Scientist: The target is a protein containing a mannose-6-phosphate isomerase type II C-terminal domain, and the site is mostly beta strands with some loops. The binder is a nanobody, numbered sequentially along its chain.

Target sequence: MTPFKRNIETFTVERPWGRFEQFTQNEVTTVKLHFIEPNKSLSLQYHNHRDELWHIVSGYPILTIGENKINAKPGDEFMIAKLEKHRIEAKDDVVQLLEISYDNNFDEEDIIRIEDKYGRA

Starting nanobody: QVQLVESGGGLVQAGGSLRLSCAASGRTSILMKMGWFRQAPGKEREFVAAILRIFGRTYYADSVKGRFTISRDNAKNTVYLQMNSLKPEDTAVYYCAAAKYGISDVGESDFDYWGQGTQVTVSS

Co-folded model of the target and the binder:
Amino acid sequence: MTPFKRNIETFTVERPWGRFEQFTQNEVTTVKLHFIEPNKSLSLQYHNHRDELWHIVSGYPILTIGENKINAKPGDEFMIAKLEKHRIEAKDDVVQLLEISYDNNFDEEDIIRIEDKYGRA
Amino acid sequence: QVQLVESGGGLVQAGGSLRLSCAASGRTSILMKMGWFRQAPGKEREFVAAILRIFGRTYYADSVKGRFTISRDNAKNTVYLQMNSLKPEDTAVYYCAAAKYGISDVGESDFDYWGQGTQVTVSS
Repeated sequence: MTPFKRNIETFTVERPWGRFEQFTQNEVTTVKLHFIEPNKSLSLQYHNHRDELWHIVSGYPILTIGENKINAKPGDEFMIAKLEKHRIEAKDDVVQLLEISYDNNFDEEDIIRIEDKYGRA
Repeated sequence: QVQLVESGGGLVQAGGSLRLSCAASGRTSILMKMGWFRQAPGKEREFVAAILRIFGRTYYADSVKGRFTISRDNAKNTVYLQMNSLKPEDTAVYYCAAAKYGISDVGESDFDYWGQGTQVTVSS
């Protein structure tokens, strides 16, 4: 249960104008917004040292998490554990994926590519 | 390797209230959605309420909207179902359920782990 000793303070607050959704407060994180063009995908990959929160901002991608394929839609949320293989694939629409990595020592080279359609494996 | 244990069931008069609890243990870090289903004698198990982990979005069956409230205490890995204005038709075994993915679909097949259930009986 070690990864959840952090009190991840995510929440939604309703306001007269709408709402906001807060992903983090005073946590060391690396945040990326991925734009995945139609019919493109990330590599099938995993990381040795980080957990990632995935939030689908737009689009209707197909996710691979472990051995499962999942059809996702805007607002869907996923926790990707370290060592867990994962991929996101866009269909006919551009996909925007918000990725939040919880790792004090984030390393962009901490990536093991299993399958890569673009020859980078 | 996730265990769910319900508590708080019992006998209550119509119009009364109960609060159910579901404590999760084991590999709880993988859980992105928790919720409640119920099954009355001779009926199919039906969805009652669910709450997503990250933003606390909630979903309710139409039959309980406005009367039941689901909430979550992340520090305790516990979800609660506050049941107000109870009716005899709310009599059922209530099951806690949890899922690895925070998708908004709330069918039985969208949940991966199940508790053993707690009986709620609402008398006239």

Colleague: All structures and binding effects here are computed predictions, with no experimental measurements behind them. Each step is compared with the baseline, the best design so far.

Scientist: Take the swaps S104R and D105G in the nanobody's CDR3 loop. Ser104 grazes target Lys73 and Asp76, and Asp105 forms a salt bridge with Lys73.

Colleague: The pair ranks lower, with no reliable binding pose. Removing an acid and adding a positive charge beside that lysine may both hurt.

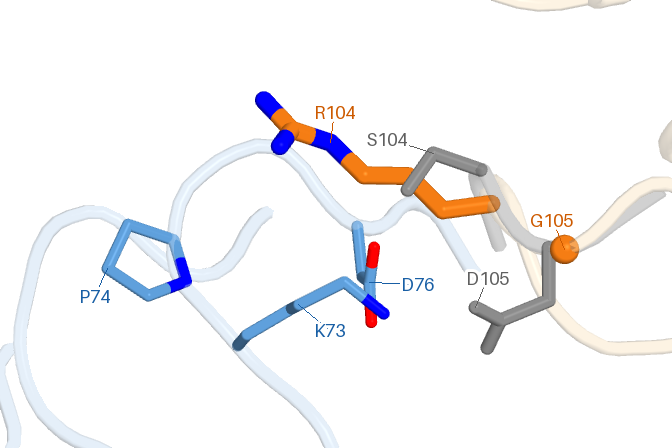
S104R and D105G overlaid on the earlier pose near target Lys73 and Asp76, with old side chains gray, new ones orange and target residues blue. Dashes in these pictures mark polar contacts in a single prediction; the text follows the consensus of the predictions, so the two can differ.

Scientist: What about S29N, F55D and Y101N? Ser29, in CDR1, brushes target Pro3, Phe4 and Met79. Phe55, in CDR2, lies against target Glu21, Phe23 and His55, with a backbone hydrogen bond to Thr12. Tyr101 contacts target Ile65, Ile70 and Phe78 and hydrogen-bonds to Asn68.

Colleague: They are predicted to weaken binding, and the placement becomes uncertain. Small polar groups probably cannot cover the surfaces that the two rings did.

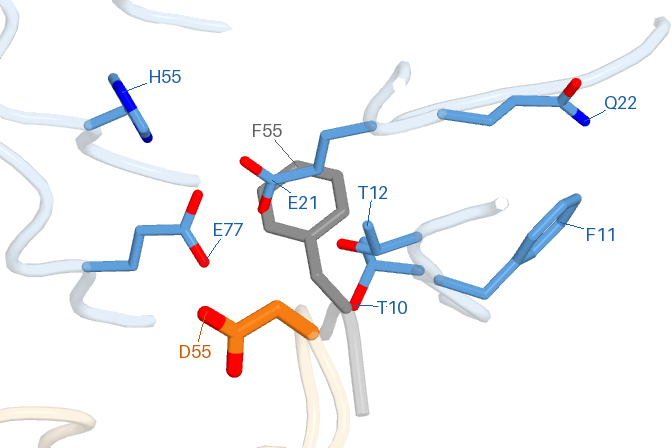
F55D near target Thr12, Glu21 and His55.

Scientist: And G26R with S29I? Both are in CDR1, where Gly26 has no lasting target contact and Ser29 only light ones.

Colleague: That comes out behind in the prediction, without a dependable pose. The old contacts don't explain it, though losing glycine might strain the loop.

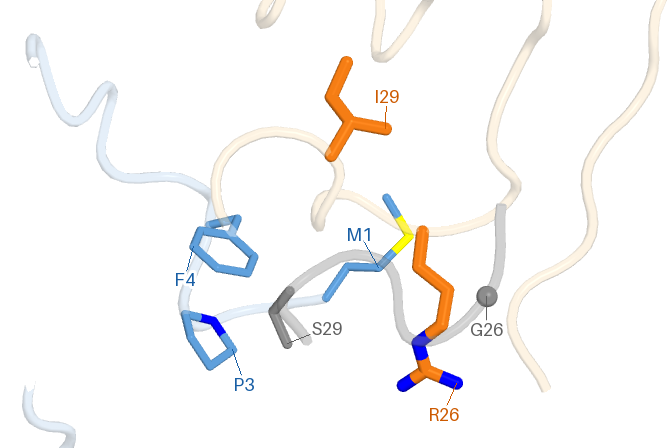
G26R and S29I overlaid on the earlier pose near target Met1, Pro3 and Phe4.

Scientist: Consider F55I and R57S. Next to Phe55's patch, Arg57 sits near target Arg19, salt-bridges Glu21 and hydrogen-bonds to Gly75's backbone.

Colleague: This step is expected to reduce affinity, and no clear pose emerges. Losing both a flat ring and a charge pair could be responsible.

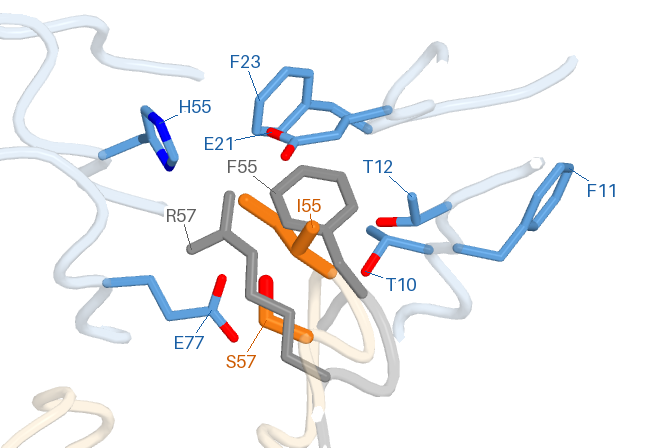
F55I and R57S near target Glu21, Phe23 and His55.

Scientist: How about I54L and I103T? Ile54, in CDR2, rests against target Thr10, Leu53 and Glu77, with a backbone hydrogen bond to Thr10. Ile103, in CDR3, touches target Asp76 and Phe78.

Colleague: The design ranks far higher and becomes the baseline. Both new residues keep the same partners, and Arg57 even loses its bond to target Gly75, so the contacts don't explain the gain. Leucine may fit better, or threonine may suit the polar neighborhood of Asp76.

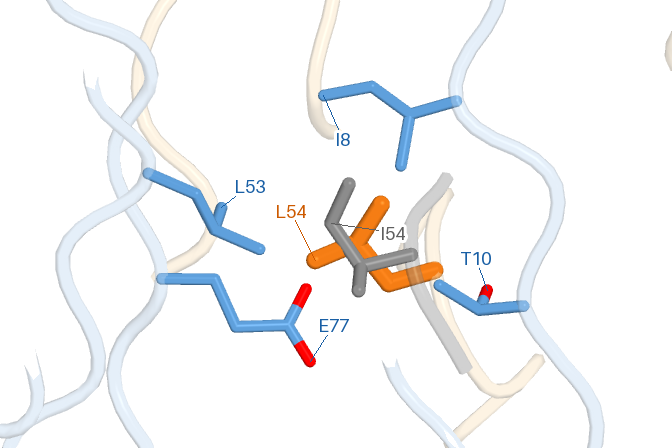
I54L near target Thr10, Leu53 and Glu77.

Scientist: Now F55I, K100P and D105V. Phe55 currently spans target Thr10, Phe11, Glu21, Gln22 and Phe23. In CDR3, Lys100 skims target Asn68 and Asp105 pairs with Lys73.

Colleague: They fall far behind in the prediction, with the pose in doubt. The ring and salt bridge are gone, and proline may distort CDR3.

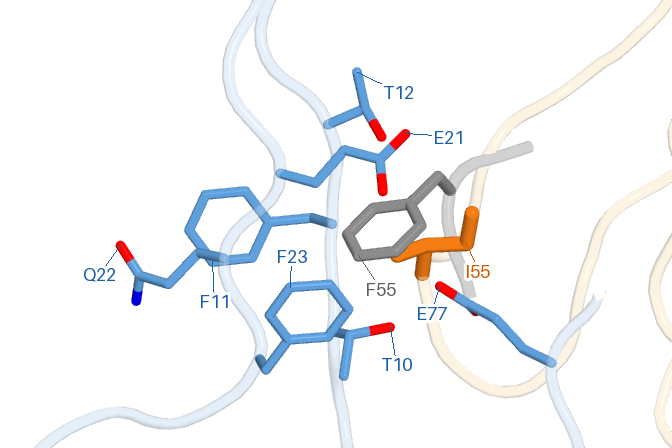
F55I near target Phe11, Glu21 and Phe23.

Scientist: What do I30R and M34R do? Neither CDR1 residue touches the target consistently.

Colleague: The design ranks about level, so the baseline stays. Arg30 reaches target Met79 and Ala81 and salt-bridges Glu84, while Arg34 finds no partner. Nanobody Arg53 gains a backbone hydrogen bond to target Thr10. Either these additions matter little or Arg34 offsets them.

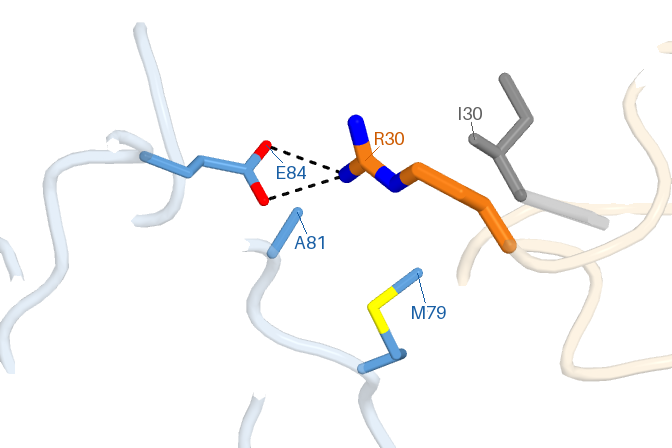
I30R near target Met79, Ala81 and Glu84.

Scientist: Take Y101R, G102H and T103I. Tyr101 covers the target's Ile70 patch, Gly102 hydrogen-bonds backbone to backbone with Glu77, and Thr103 contacts Asp76 and Phe78.

Colleague: These are predicted to weaken binding greatly, leaving no trustworthy pose. Arginine brings charge to a greasy patch, and histidine may crowd the backbone pairing.

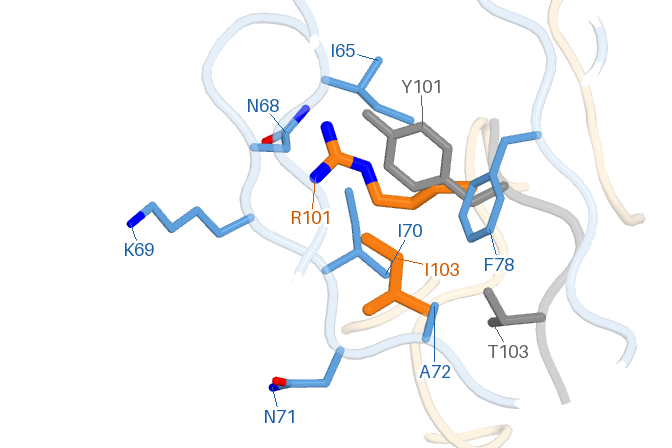
Y101R and T103I overlaid on the earlier pose near target Ile65, Ile70 and Phe78.

Scientist: And I30R with K100L? Ile30 has no regular partner, and Lys100 only grazes target Asn68.

Colleague: Predicted binding is essentially unchanged, and neither swap is kept. Arg30 again pairs with target Glu84, while Leu100 makes no stable contact. A salt bridge may gain little when its charges are already well hydrated.

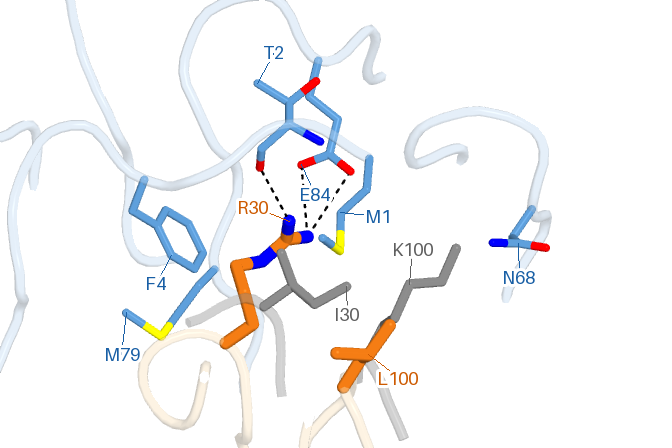
I30R and K100L near target Glu84 and Asn68.

Scientist: What about S29F, R57T and T103I? Here Ser29 hydrogen-bonds to target Phe4's backbone, Arg57 pairs with Glu21, and Thr103 touches Asp76 and Phe78.

Colleague: The combination ranks lower. Phe29 merely brushes target Met79, Thr57 loses touch, and Ile103 keeps the same neighbors. Nanobody Ser104 also loses a backbone bond to target Asp76. The lost polar contacts seem to outweigh gains elsewhere, including a salt bridge from Lys100 to target Glu84.

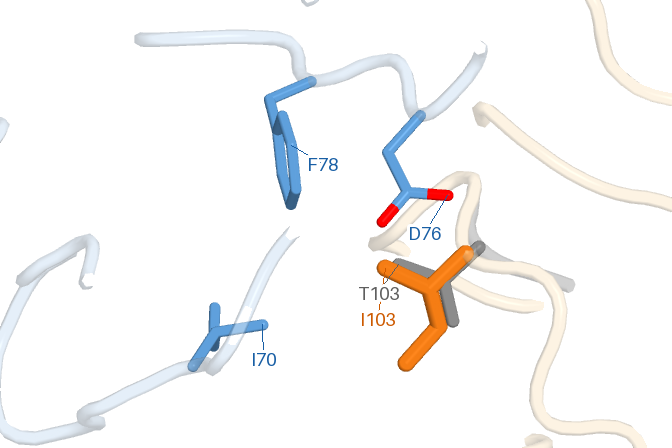
T103I near target Ile70, Asp76 and Phe78.

Scientist: Consider S29D, L31I and K100L. Ser29 bonds to target Phe4, Leu31 makes no persistent contact, and Lys100 skims target Asn68.

Colleague: They are expected to enhance affinity, and all enter the baseline. Asp29 lies against target Phe4 and hydrogen-bonds to Lys5's backbone. Ile31 stays out of contact, Leu100 grazes Asn68, and Arg57 regains its bond to target Gly75. Aspartate is a good acceptor for backbone amides, which may help, but no swap is isolated.

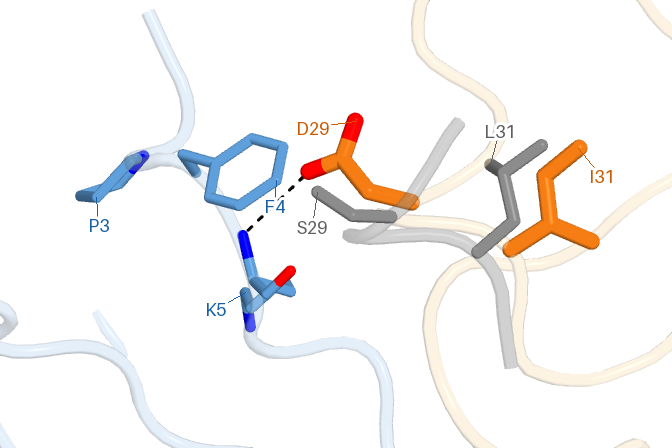
S29D and L31I near target Pro3, Phe4 and Lys5.

Scientist: Now D29Y and G102D. Asp29 holds target Phe4 and Lys5, and Gly102 pairs with Glu77's backbone.

Colleague: This ranks far lower, and the complex is poorly defined. Tyrosine may be too bulky at 29, while Asp102 would add a side chain and a like charge beside target Glu77.

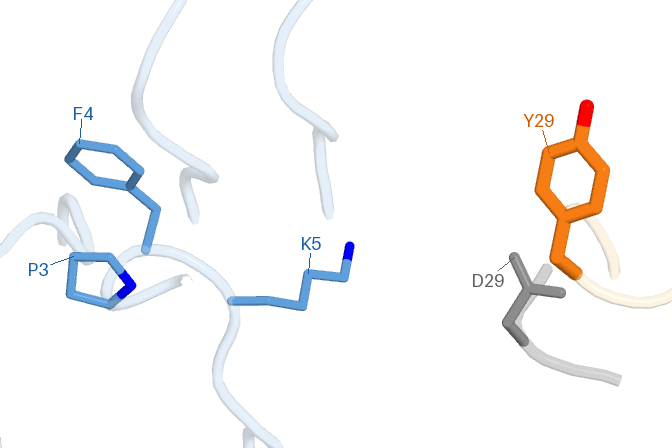
D29Y near target Pro3, Phe4 and Lys5.

Scientist: How about D29V and I30L? Asp29 has those same contacts, and Ile30 now touches target Thr2.

Colleague: A large drop in affinity is predicted, with no convincing pose. Valine's side chain cannot hydrogen-bond, which plausibly loosens the hold on the target's N-terminus, though Leu30 could contribute.

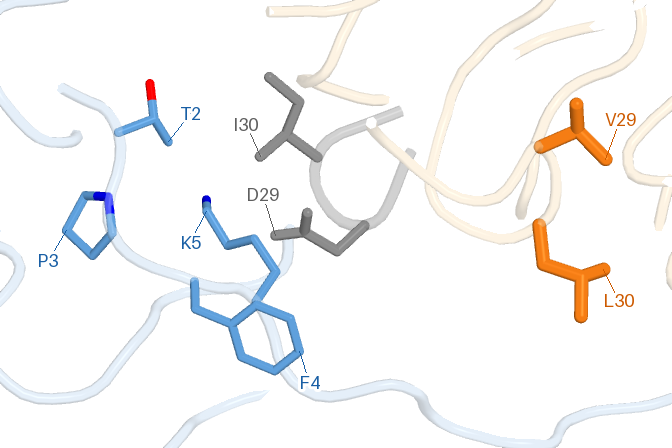
D29V and I30L overlaid on the earlier pose near target Thr2, Phe4 and Lys5.

Scientist: And I30R with R53V? Ile30 contacts target Thr2, and Arg53, in CDR2, hydrogen-bonds to target Asn7.

Colleague: The pair comes out ahead in the prediction and joins the baseline. Val53 loses contact, but Arg30 lies along target Met1 and Phe4, hydrogen-bonds to the backbones of Thr2 and Met79, and salt-bridges Glu84. Nanobody Arg27 and Leu100 also engage Met1, and Asp29 bonds to Phe4's backbone. Arg30 may tie the target's N-terminus to its body. Earlier steps with I30R were neutral, so the surrounding swaps or Val53 probably matter.

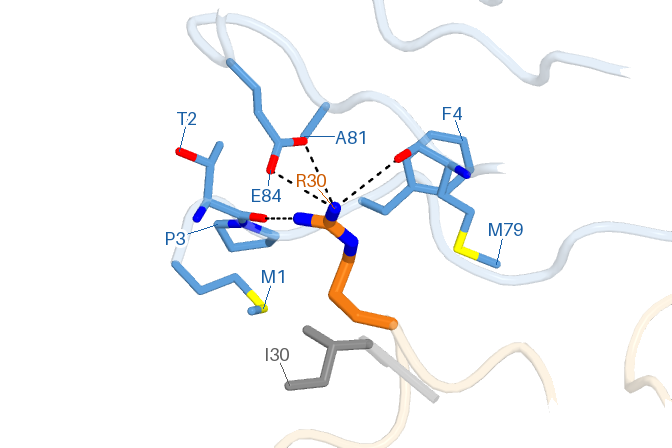
I30R near target Met1, Phe4, Met79 and Glu84.

Scientist: Take L54V and F55R. Leu54 contacts target Thr10, Leu53 and Glu77. Phe55 spreads across Thr10, Phe11, Glu21 to Phe23 and Glu77, with a backbone bond to Thr12.

Colleague: They rank far lower. Arg55 salt-bridges target Glu21 and Glu77 and bonds to Thr12 and Gly75. However, Val54 touches only Phe23 and Leu53, losing the Thr10 bond, and CDR1 loses contacts with target Met1 and Phe4. The new charge pairs apparently cannot make up for the altered fit.

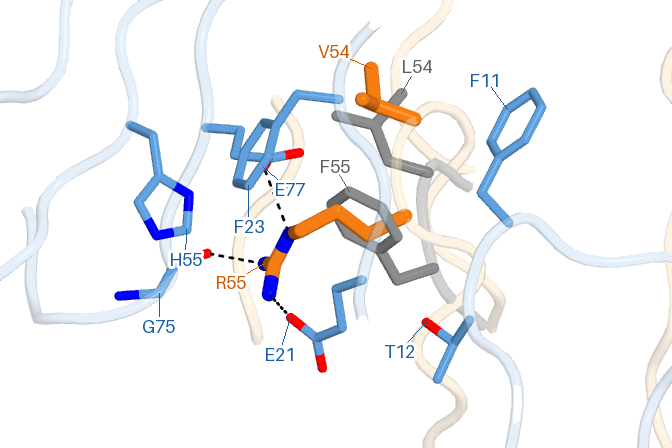
L54V and F55R near target Glu21, Phe23 and Glu77.

Scientist: What about F55Y, S104W and D105E? Phe55 covers its broad patch, Ser104 hydrogen-bonds to target Lys73 and Asp76, and Asp105 pairs with Lys73 while lying near Asp76.

Colleague: These are expected to reduce affinity sharply, and the pose is unresolved. Every side chain grows, tryptophan most, so crowding is a plausible cause.

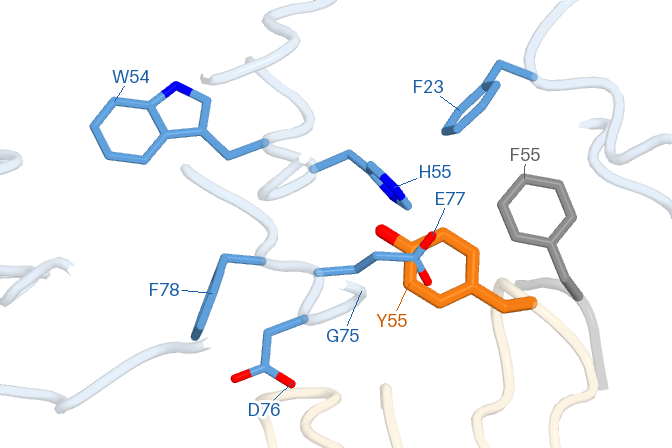
F55Y overlaid on the earlier pose near target Phe23, His55 and Glu77.

Scientist: Consider F55R, L100V and Y101E. Phe55 sits as before, Leu100 touches target Met1, and Tyr101 contacts target Asn68, Ile70 and Phe78.

Colleague: The design comes out far behind in the prediction and cannot be placed reliably. Trading both rings for charges probably sacrifices too much nonpolar contact.

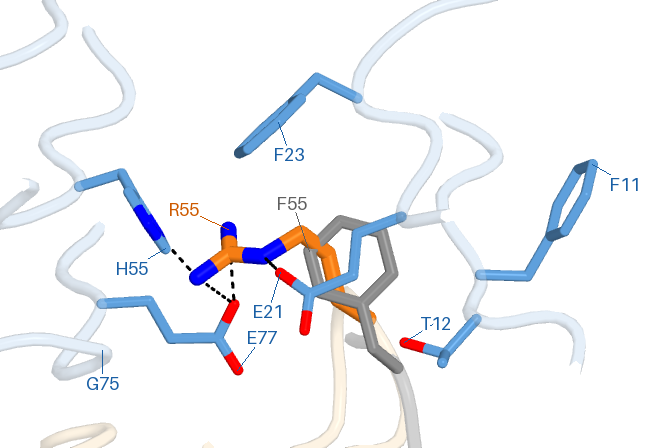
F55R near target Glu21, Phe23 and Glu77.

Scientist: And L54R with G102P? Leu54 nestles by target Thr10 and Leu53, and Gly102 bonds to Glu77's backbone.

Colleague: They are predicted to weaken binding severely, with no credible pose. Arginine may not fit leucine's space, and proline both restricts the backbone and lacks an amide hydrogen to donate.

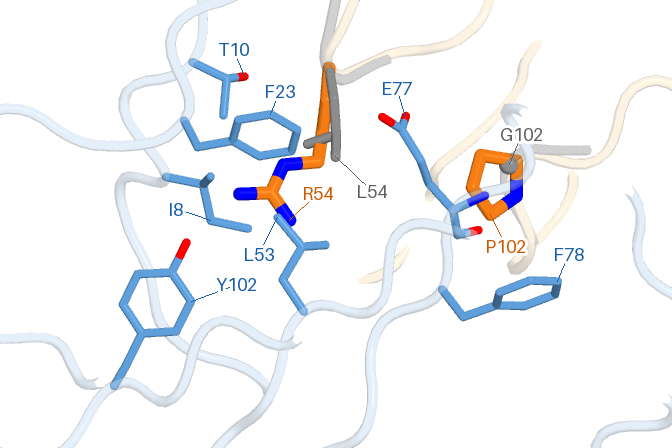
L54R and G102P overlaid on the earlier pose near target Thr10, Leu53 and Glu77.

Scientist: Which design is best overall?

Colleague: The one carrying S29D, I30R, L31I, R53V, I54L, K100L and I103T. It ranks far higher than the start, and its interface is predicted with confidence.

Final nanobody: QVQLVESGGGLVQAGGSLRLSCAASGRTDRIMKMGWFRQAPGKEREFVAAILVLFGRTYYADSVKGRFTISRDNAKNTVYLQMNSLKPEDTAVYYCAAALYGTSDVGESDFDYWGQGTQVTVSS

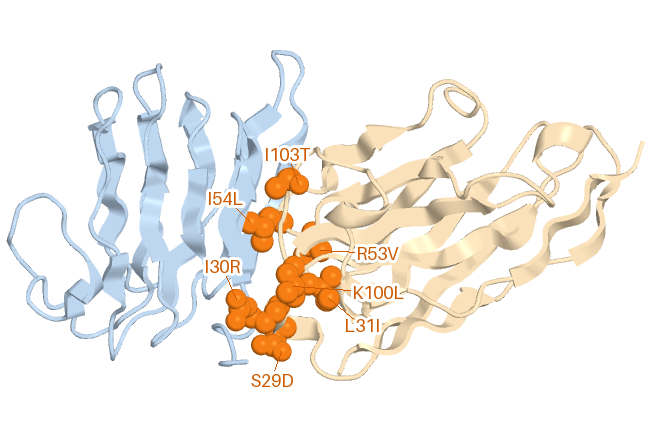
The final complex, with the target pale blue, the nanobody pale orange and the changed side chains as orange spheres.

Scientist: What does this target want from a binder?

Colleague: Swaps came in groups, so individual preferences are inferences. In CDR2, the predictions favor Leu54 against target Thr10 and Leu53, the Phe55 ring across Phe11 and Phe23, and positive Arg57 by Glu21 and Glu77.

In CDR3, they favor aromatic Tyr101 on target Ile70 and Phe78, Gly102 for backbone pairing with Glu77, and small polar Thr103, Ser104 and Asp105 around Lys73 and Asp76.

In CDR1, the unchanged Met32 covers target Glu77 to Met79. A short hydrogen-bond acceptor at 29 suits the target's N-terminal backbone, and a long arginine at 30 can span from there to Glu84, at least alongside Val53.

Avoid replacing the rings at 55 and 101, adding a side chain at 102, putting bulk at 104 or making 29 hydrophobic. Extra salt bridges alone do not guarantee stronger predicted binding.